# Nanobody variants against a bacterial DUF1330 protein

The target was a bacterial DUF1330 domain-containing protein.

Target sequence: MPAYIIFTRTKTIDRGELEKYWSMIKKTMNGHAIEVLVSYGNFDVLEGEDIEGIVVAKFPDMASAKNWYYSDSYKAAAAHRIKGAIYNGVLVEGIF

Starting nanobody, numbered sequentially along the chain: QVQLQESGGGLVQPGGSLRLSCAASGFTISTSFMSWVRQAPGEGREWVSSIYVPLDITWYADSVKGRFTIARDNVKNTLYLLMDSLKSDDTAVYYCAKGYSPTRVSLMDYWGQGTQVTVSS

The two are predicted to dock like this:
């Protein structure tokens, strides 16, 4: 069963730190089977609180998603993401 | 200091082409969301196109899709908008913007001064 990591960015705090995260993201994908389906593209908030953007990444399974998220390379990048902006993140199993 | 300077605007006949340039300084475009936004007289700002340079992902407004191409040169630190098949509705001041979202104008926090594009017969 494929798995998805969904990030929503609710508020940017430090553009420099967020840009540092973005400069690192491509390298974190090396050695991981990850397909970016949505990268902050156009969206409408149909209900609930406002957001600034959304990322959807697809993985072969839940374990593959965790291997990327908890990898040393992603942890290093994520330190900048956390300083740069407030995100919500969920990992979810898909049906396809 | 972040600075953006557009150039390449002008007068062109319908069906013509133009290439807009945006020279960036004070930051590296390779780490950023970069966008083109236009404003016709008496109207609000209309998002045109964006690029997320780290993953090389591009977006286009429906009104320009298939006619406009966003591009960049990381060595020259310059953003481009290649405009083909221009229509009178494309007449506007075109702005280059830097931000942290590809399509939302309210999330673009650095702007150039703009370059005028006029499409008339």
């Amino acid at each position: 069963m494929p798995a998805y990591i969904i990030f929503t960015r609710t508020k940017t705090i430090d553009r420099g730190e967020l840009e540092k995260y973005w400069s690192m993201i491509k390298k974190t994908m090396n050695g991981h089977a990850i397909e970016v389906l949505v990268s902050y593209g156009n969206f409408d908030v149909l209900e609930g609180e406002d957001i600034e953007g959304i990322v959807v990444a697809k993985f072969p399974d839940m374990a593959s998603a965790k291997n990327w998220y908890y990898s040393d390379s992603y942890k290093a990048a994520a330190a900048h993401r956390i300083k740069g902006a407030i995100y919500n993140g969920v990992l979810v199993e898909g049906i396809f | 200091q972040v600075q953006l300077q557009e150039s390449g605007g002008g007068l062109v006949q319908p069906g013509g082409s133009l290439r807009l340039s945006c020279a960036a300084s004070g930051f590296t475009i390779s780490t950023s969301f970069m966008s083109w936004v236009r404003q016709a007289p008496g109207e609000g700002r209309e998002w045109v196109s964006s690029i997320y340079v780290p993953l090389d992902i591009t977006w286009y407004a429906d009104s320009v899709k298939g006619r406009f191409t966003i591009a960049r040169d990381n060595v020259k630190n310059t953003l481009y908008l290649l405009m083909d098949s221009l229509k009178s509705d494309d007449t506007a001041v075109y702005y280059c913007a830097k931000g942290y979202s590809p399509t939302r104008v309210s999330l673009m926090d650095y702007w150039g001064q703009g370059t005028q594009v006029t499409v008339s017969s």

Every structure and every effect on binding described here was computed, not measured.

## The CDR3 and CDR2 contacts

The first variant changed T to H at position 103 and D to Y at position 109. T103 had touched target N42, and D109 had formed a salt bridge with target R15. Once both changes were made, the nanobody was predicted to bind more loosely. It could not be placed reliably on the target; losing the salt bridge may have mattered, but neither change was tested alone.

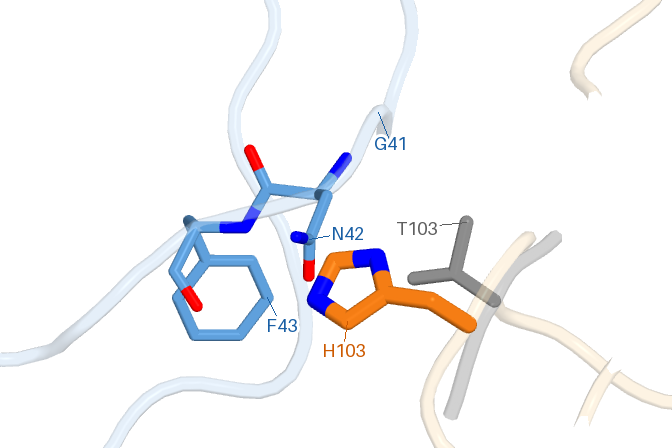
T to H at position 103, overlaid on the earlier pose, with the old side chain gray, the new one orange and target G41, N42 and F43 blue. In every panel, a dashed line is a polar contact in that particular model; the text follows the consensus of the predictions, so the two can differ.

Next came L to E at position 55, where the CDR2 leucine had rested against target I25, K26 and M29. The prediction was a large loss, and the start remained the running best. No dependable pose emerged, perhaps because a carboxylate is costly to bury against a largely nonpolar patch.

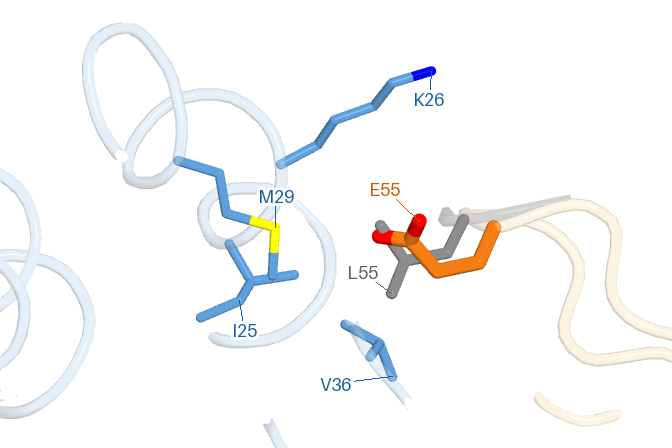
L to E at position 55, with target I25, K26, M29 and V36.

Y to L at position 100 replaced a CDR3 ring that had contacted target R9, T12, R15, W22 and E52. It brought an improvement in predicted binding and became the running best. Leucine kept the backbone hydrogen bond to R9 and the packing against T12 and R15. The smaller side chain probably fitted more comfortably, despite touching less.

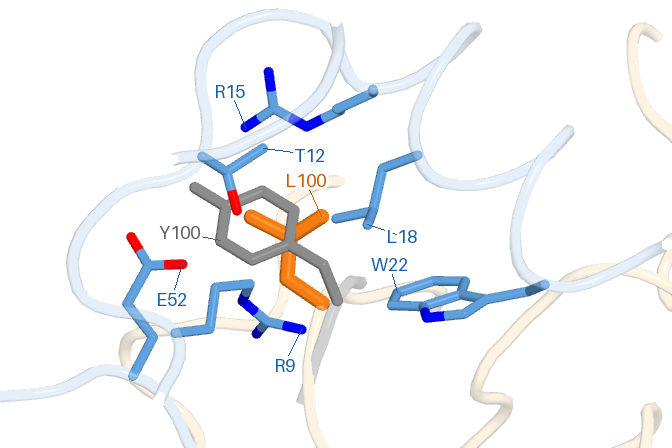
Y to L at position 100, with target R9, T12, R15, L18, W22 and E52.

L to N at position 55 was paired with T to V at position 103. L55 had lain against target I25 and K26, while T103 had grazed target N42. With both in place, the nanobody was expected to bind far more loosely. Its position was uncertain. A polar amide on the nonpolar patch seemed the likelier cause, though valine could have contributed.

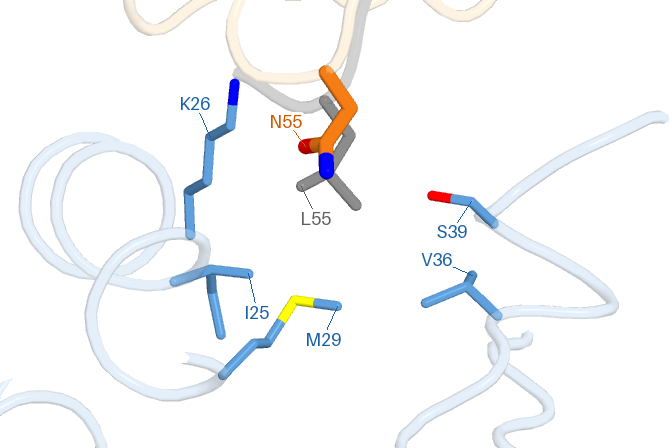
L to N at position 55, overlaid on the earlier pose, with target I25, K26, M29, V36 and S39.

T to Y at position 103 then altered only the light contact with target N42. The computed result was a loss of binding. Tyrosine lay against target G41 and N42, added contact that did not explain the decline.

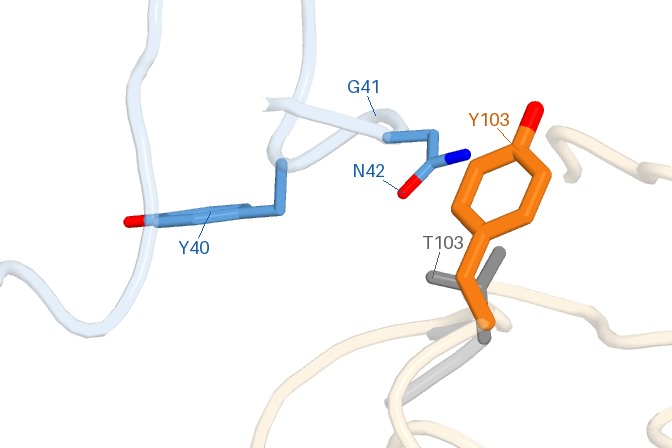
T to Y at position 103, with target Y40, G41 and N42.

S to V at position 101 replaced a serine hydrogen-bonded to the backbone of target Y40. This gave a decline in predicted binding. Valine only brushed target R9, Y40 and E52. Binder R104 gained a hydrogen bond to target N42, but binder W59 and L107 lost contact with target G41 and E52, respectively. Either the missing hydroxyl or the branched bulk could have shifted the loop.

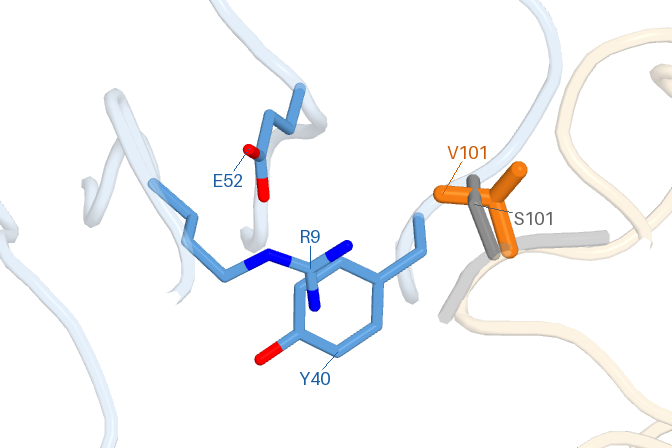
S to V at position 101, with target R9, Y40 and E52.

L to N at position 107 changed a residue that had leaned on target E52. Once it was made, the nanobody was predicted to bind about as before, and the change was not kept. Asparagine scarcely reached E52, binder L100 picked up target W22, and binder S101 lost its hydrogen bond. Apparently neither that bond nor the packing at 107 was essential.

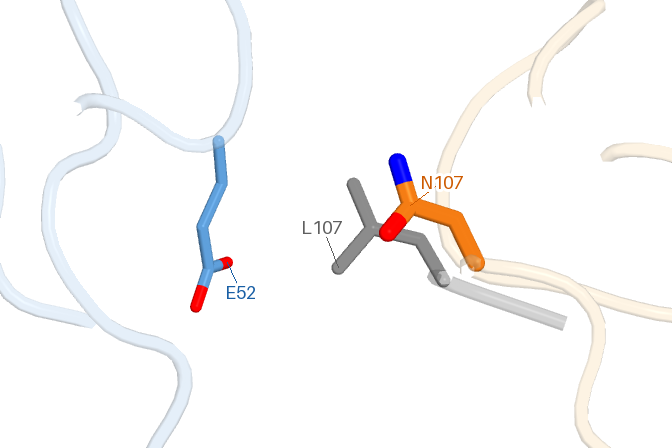
L to N at position 107, with target E52.

## Around target W22 and Y40

G to N at position 99 added a side chain where glycine had just skimmed target W22. The prediction was a large loss of binding. No reliable pose was found; the loop may have needed glycine's small size or its unusual backbone freedom.

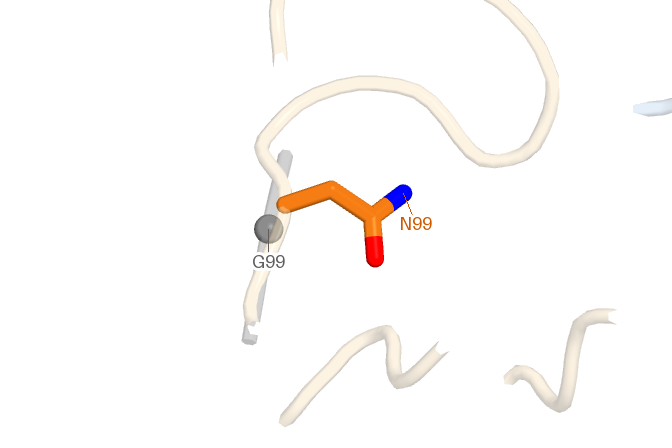
G to N at position 99, with no target residue close enough to be drawn.

Y to F at position 52 removed the hydroxyl from a CDR2 ring lying against target W22. Predicted binding improved, and F52 joined L100 in the running best. Phenylalanine kept the same contact, so the contacts offered no explanation. Possibly the hydroxyl had been partly buried without a partner.

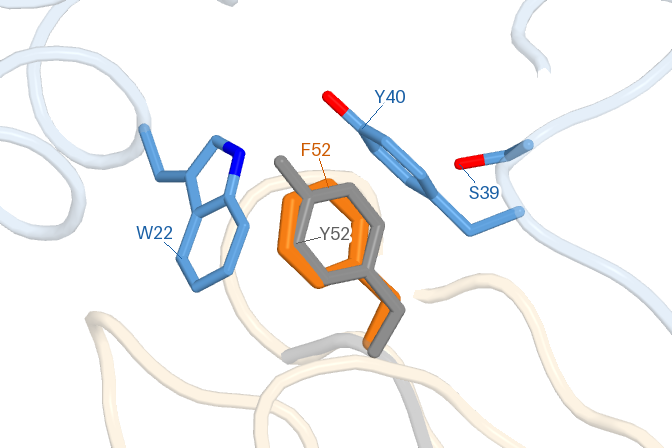
Y to F at position 52, with target W22, S39 and Y40.

L to F at position 100 came with S to V at position 101. L100 had touched target T12 and R15, and the two residues had hydrogen-bonded to target R9 and Y40, respectively. With both changed, the nanobody was modelled as binding far more loosely. Phenylalanine kept leucine's contacts and added target L18, E19 and W22, but valine lost the Y40 bond and binder L107 left target E52. Valine had already been unfavorable alone, and a ring at 100 may have added crowding.

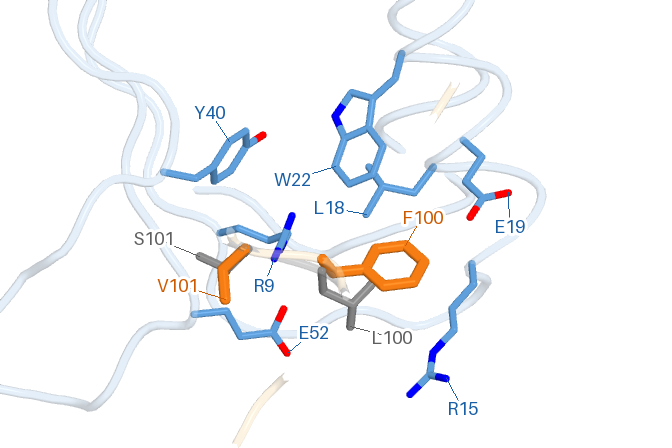
L to F at position 100 and S to V at position 101, with target R9, R15, L18, E19, W22, Y40 and E52.

Another variant combined T to I at position 31 with P to N at position 102. T31 had contacted target E19 and S23, and P102 had sat against target Y40. The computed outcome was a loss. Isoleucine kept only S23, while asparagine touched target G41 and made a backbone-to-backbone hydrogen bond with Y40. Binder T103 also bonded to target N42. These bonds may not have repaid the loss of proline's rigidity and packing, though isoleucine could equally have been responsible.

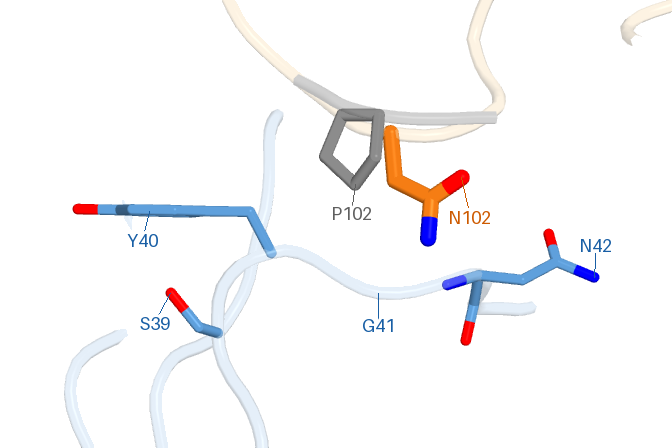
P to N at position 102, with target S39, Y40, G41 and N42.

## The CDR2 side of the interface

L to T at position 55 shortened the side chain that had met target I25 and K26. It produced a decline in expected binding. Threonine held no consistent target contact, and binder S101 lost its hydrogen bond. Like glutamate and asparagine, threonine probably lacked the nonpolar reach this patch favored.

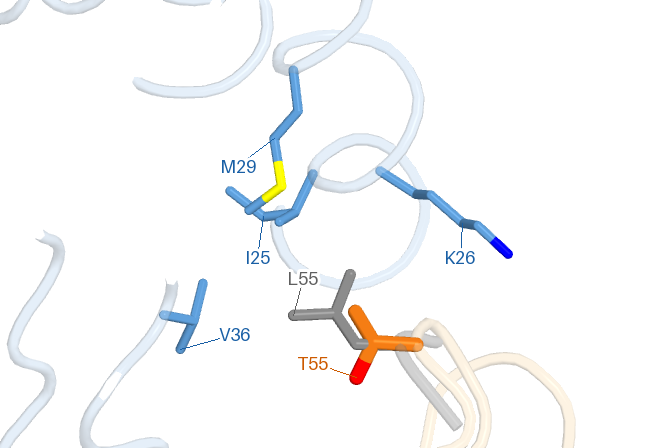
L to T at position 55, with target I25, K26, M29 and V36.

L to Y at position 55 and L to H at position 100 replaced two leucines, the first against target I25 and K26, the second against target T12 and R15. Once both were changed, the nanobody was predicted to bind far more loosely. The pose was unresolved. Both sites plausibly preferred an aliphatic side chain to a polar ring, but their shares could not be separated.

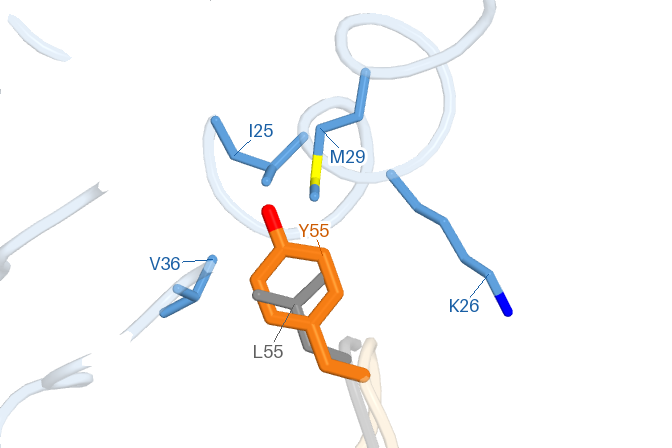
L to Y at position 55, overlaid on the earlier pose, with target I25, K26, M29 and V36.

W to S at position 59 removed an indole that had covered target S39. The prediction was a loss of binding. Serine made no lasting contact, and binder S101 and R104 lost their hydrogen bonds to the target backbone. New contacts appeared, including a salt bridge from R104 to target D50, but did not compensate. The tryptophan may have helped seat the neighboring CDR3.

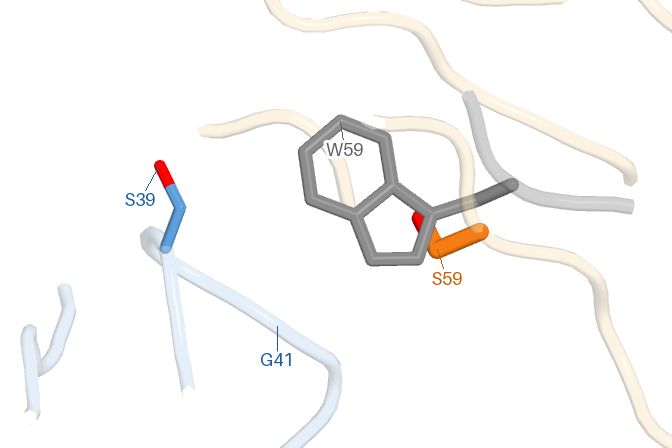
W to S at position 59, with target S39 and G41.

## CDR1 and the middle of CDR3

In CDR1, T to S at position 31 was combined with F to L at position 33. T31 had touched target E19 and S23, and F33 target W22 and Y40. The pair improved predicted binding, and both entered the running best. Serine only grazed the target helix, leucine retained W22, binder T103 settled against target N42, and binder S101 lost its hydrogen bond. Smaller side chains may have eased the fit, though neither change could be credited alone.

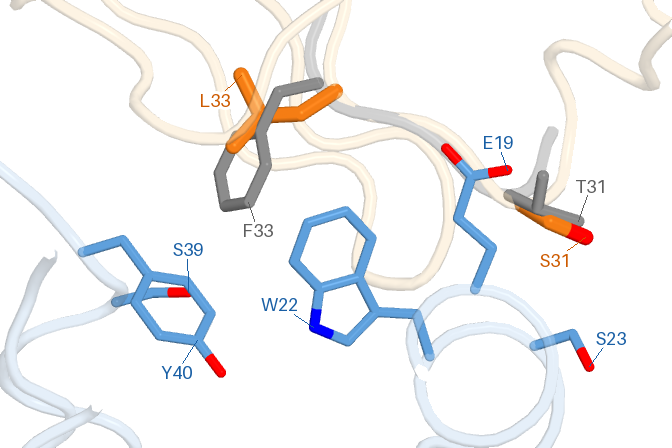
T to S at position 31 and F to L at position 33, with target E19, W22, S23, S39 and Y40.

S to I at position 101 replaced a serine that by then only brushed target Y40. With isoleucine in place, the nanobody was expected to bind far more loosely. Isoleucine pressed against target E52, and although binder L100 and T103 gained contacts, binder L107 lost E52 and binder Y110 lost target R15. Since the serine's hydrogen bond was already absent, branched bulk seemed the better explanation for both isoleucine and valine.

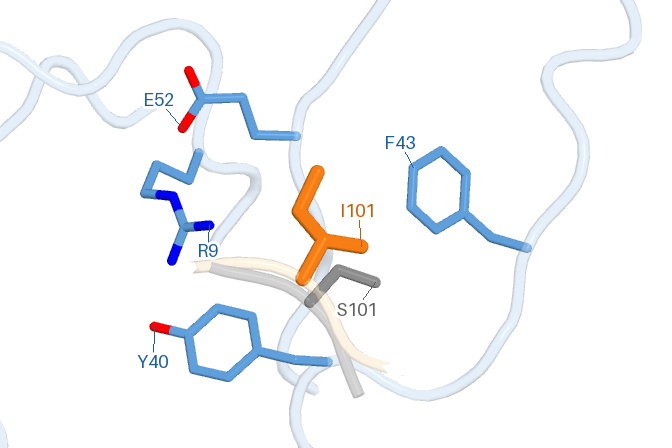
S to I at position 101, with target R9, Y40, F43 and E52.

## The whole interface

The best design carried S31, L33, F52 and L100. It ranked far above the start in predicted binding, and its interface was modelled with confidence.

Final sequence: QVQLQESGGGLVQPGGSLRLSCAASGFTISSSLMSWVRQAPGEGREWVSSIFVPLDITWYADSVKGRFTIARDNVKNTLYLLMDSLKSDDTAVYYCAKGLSPTRVSLMDYWGQGTQVTVSS

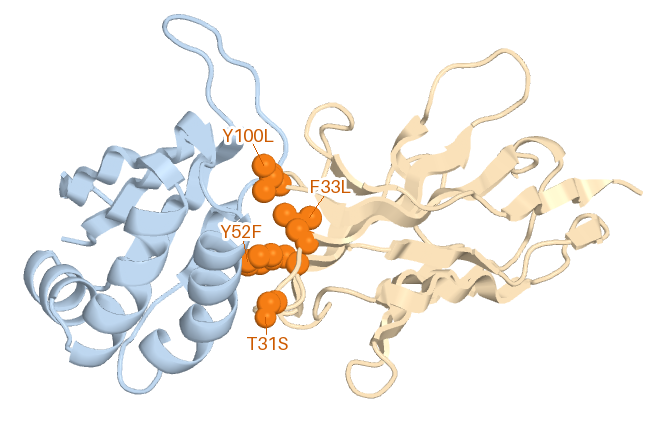
The final complex, with the target pale blue, the binder pale orange and side chains that differ from the start as orange spheres.

The predictions favored nonpolar binder residues along the target's helical face: L33, F52 and P54 around target W22, L55 against target I25 and K26, and L100 beside target T12 and R15, with its backbone bond to target R9. They also favored the large W59 over target S39. The best design retained salt bridges from binder K98 and D109 to target E19 and R15, along with binder P102 against target Y40 and binder R104 bonded to target F43, though none was tested alone.

Within the binder, the predictions argued against polar replacements at 55, tyrosine at 100 or 103, and enlarging G99 or S101, whereas position 107 tolerated asparagine. Overall, they favored side chains sized to their sites over those that simply touched more of the target.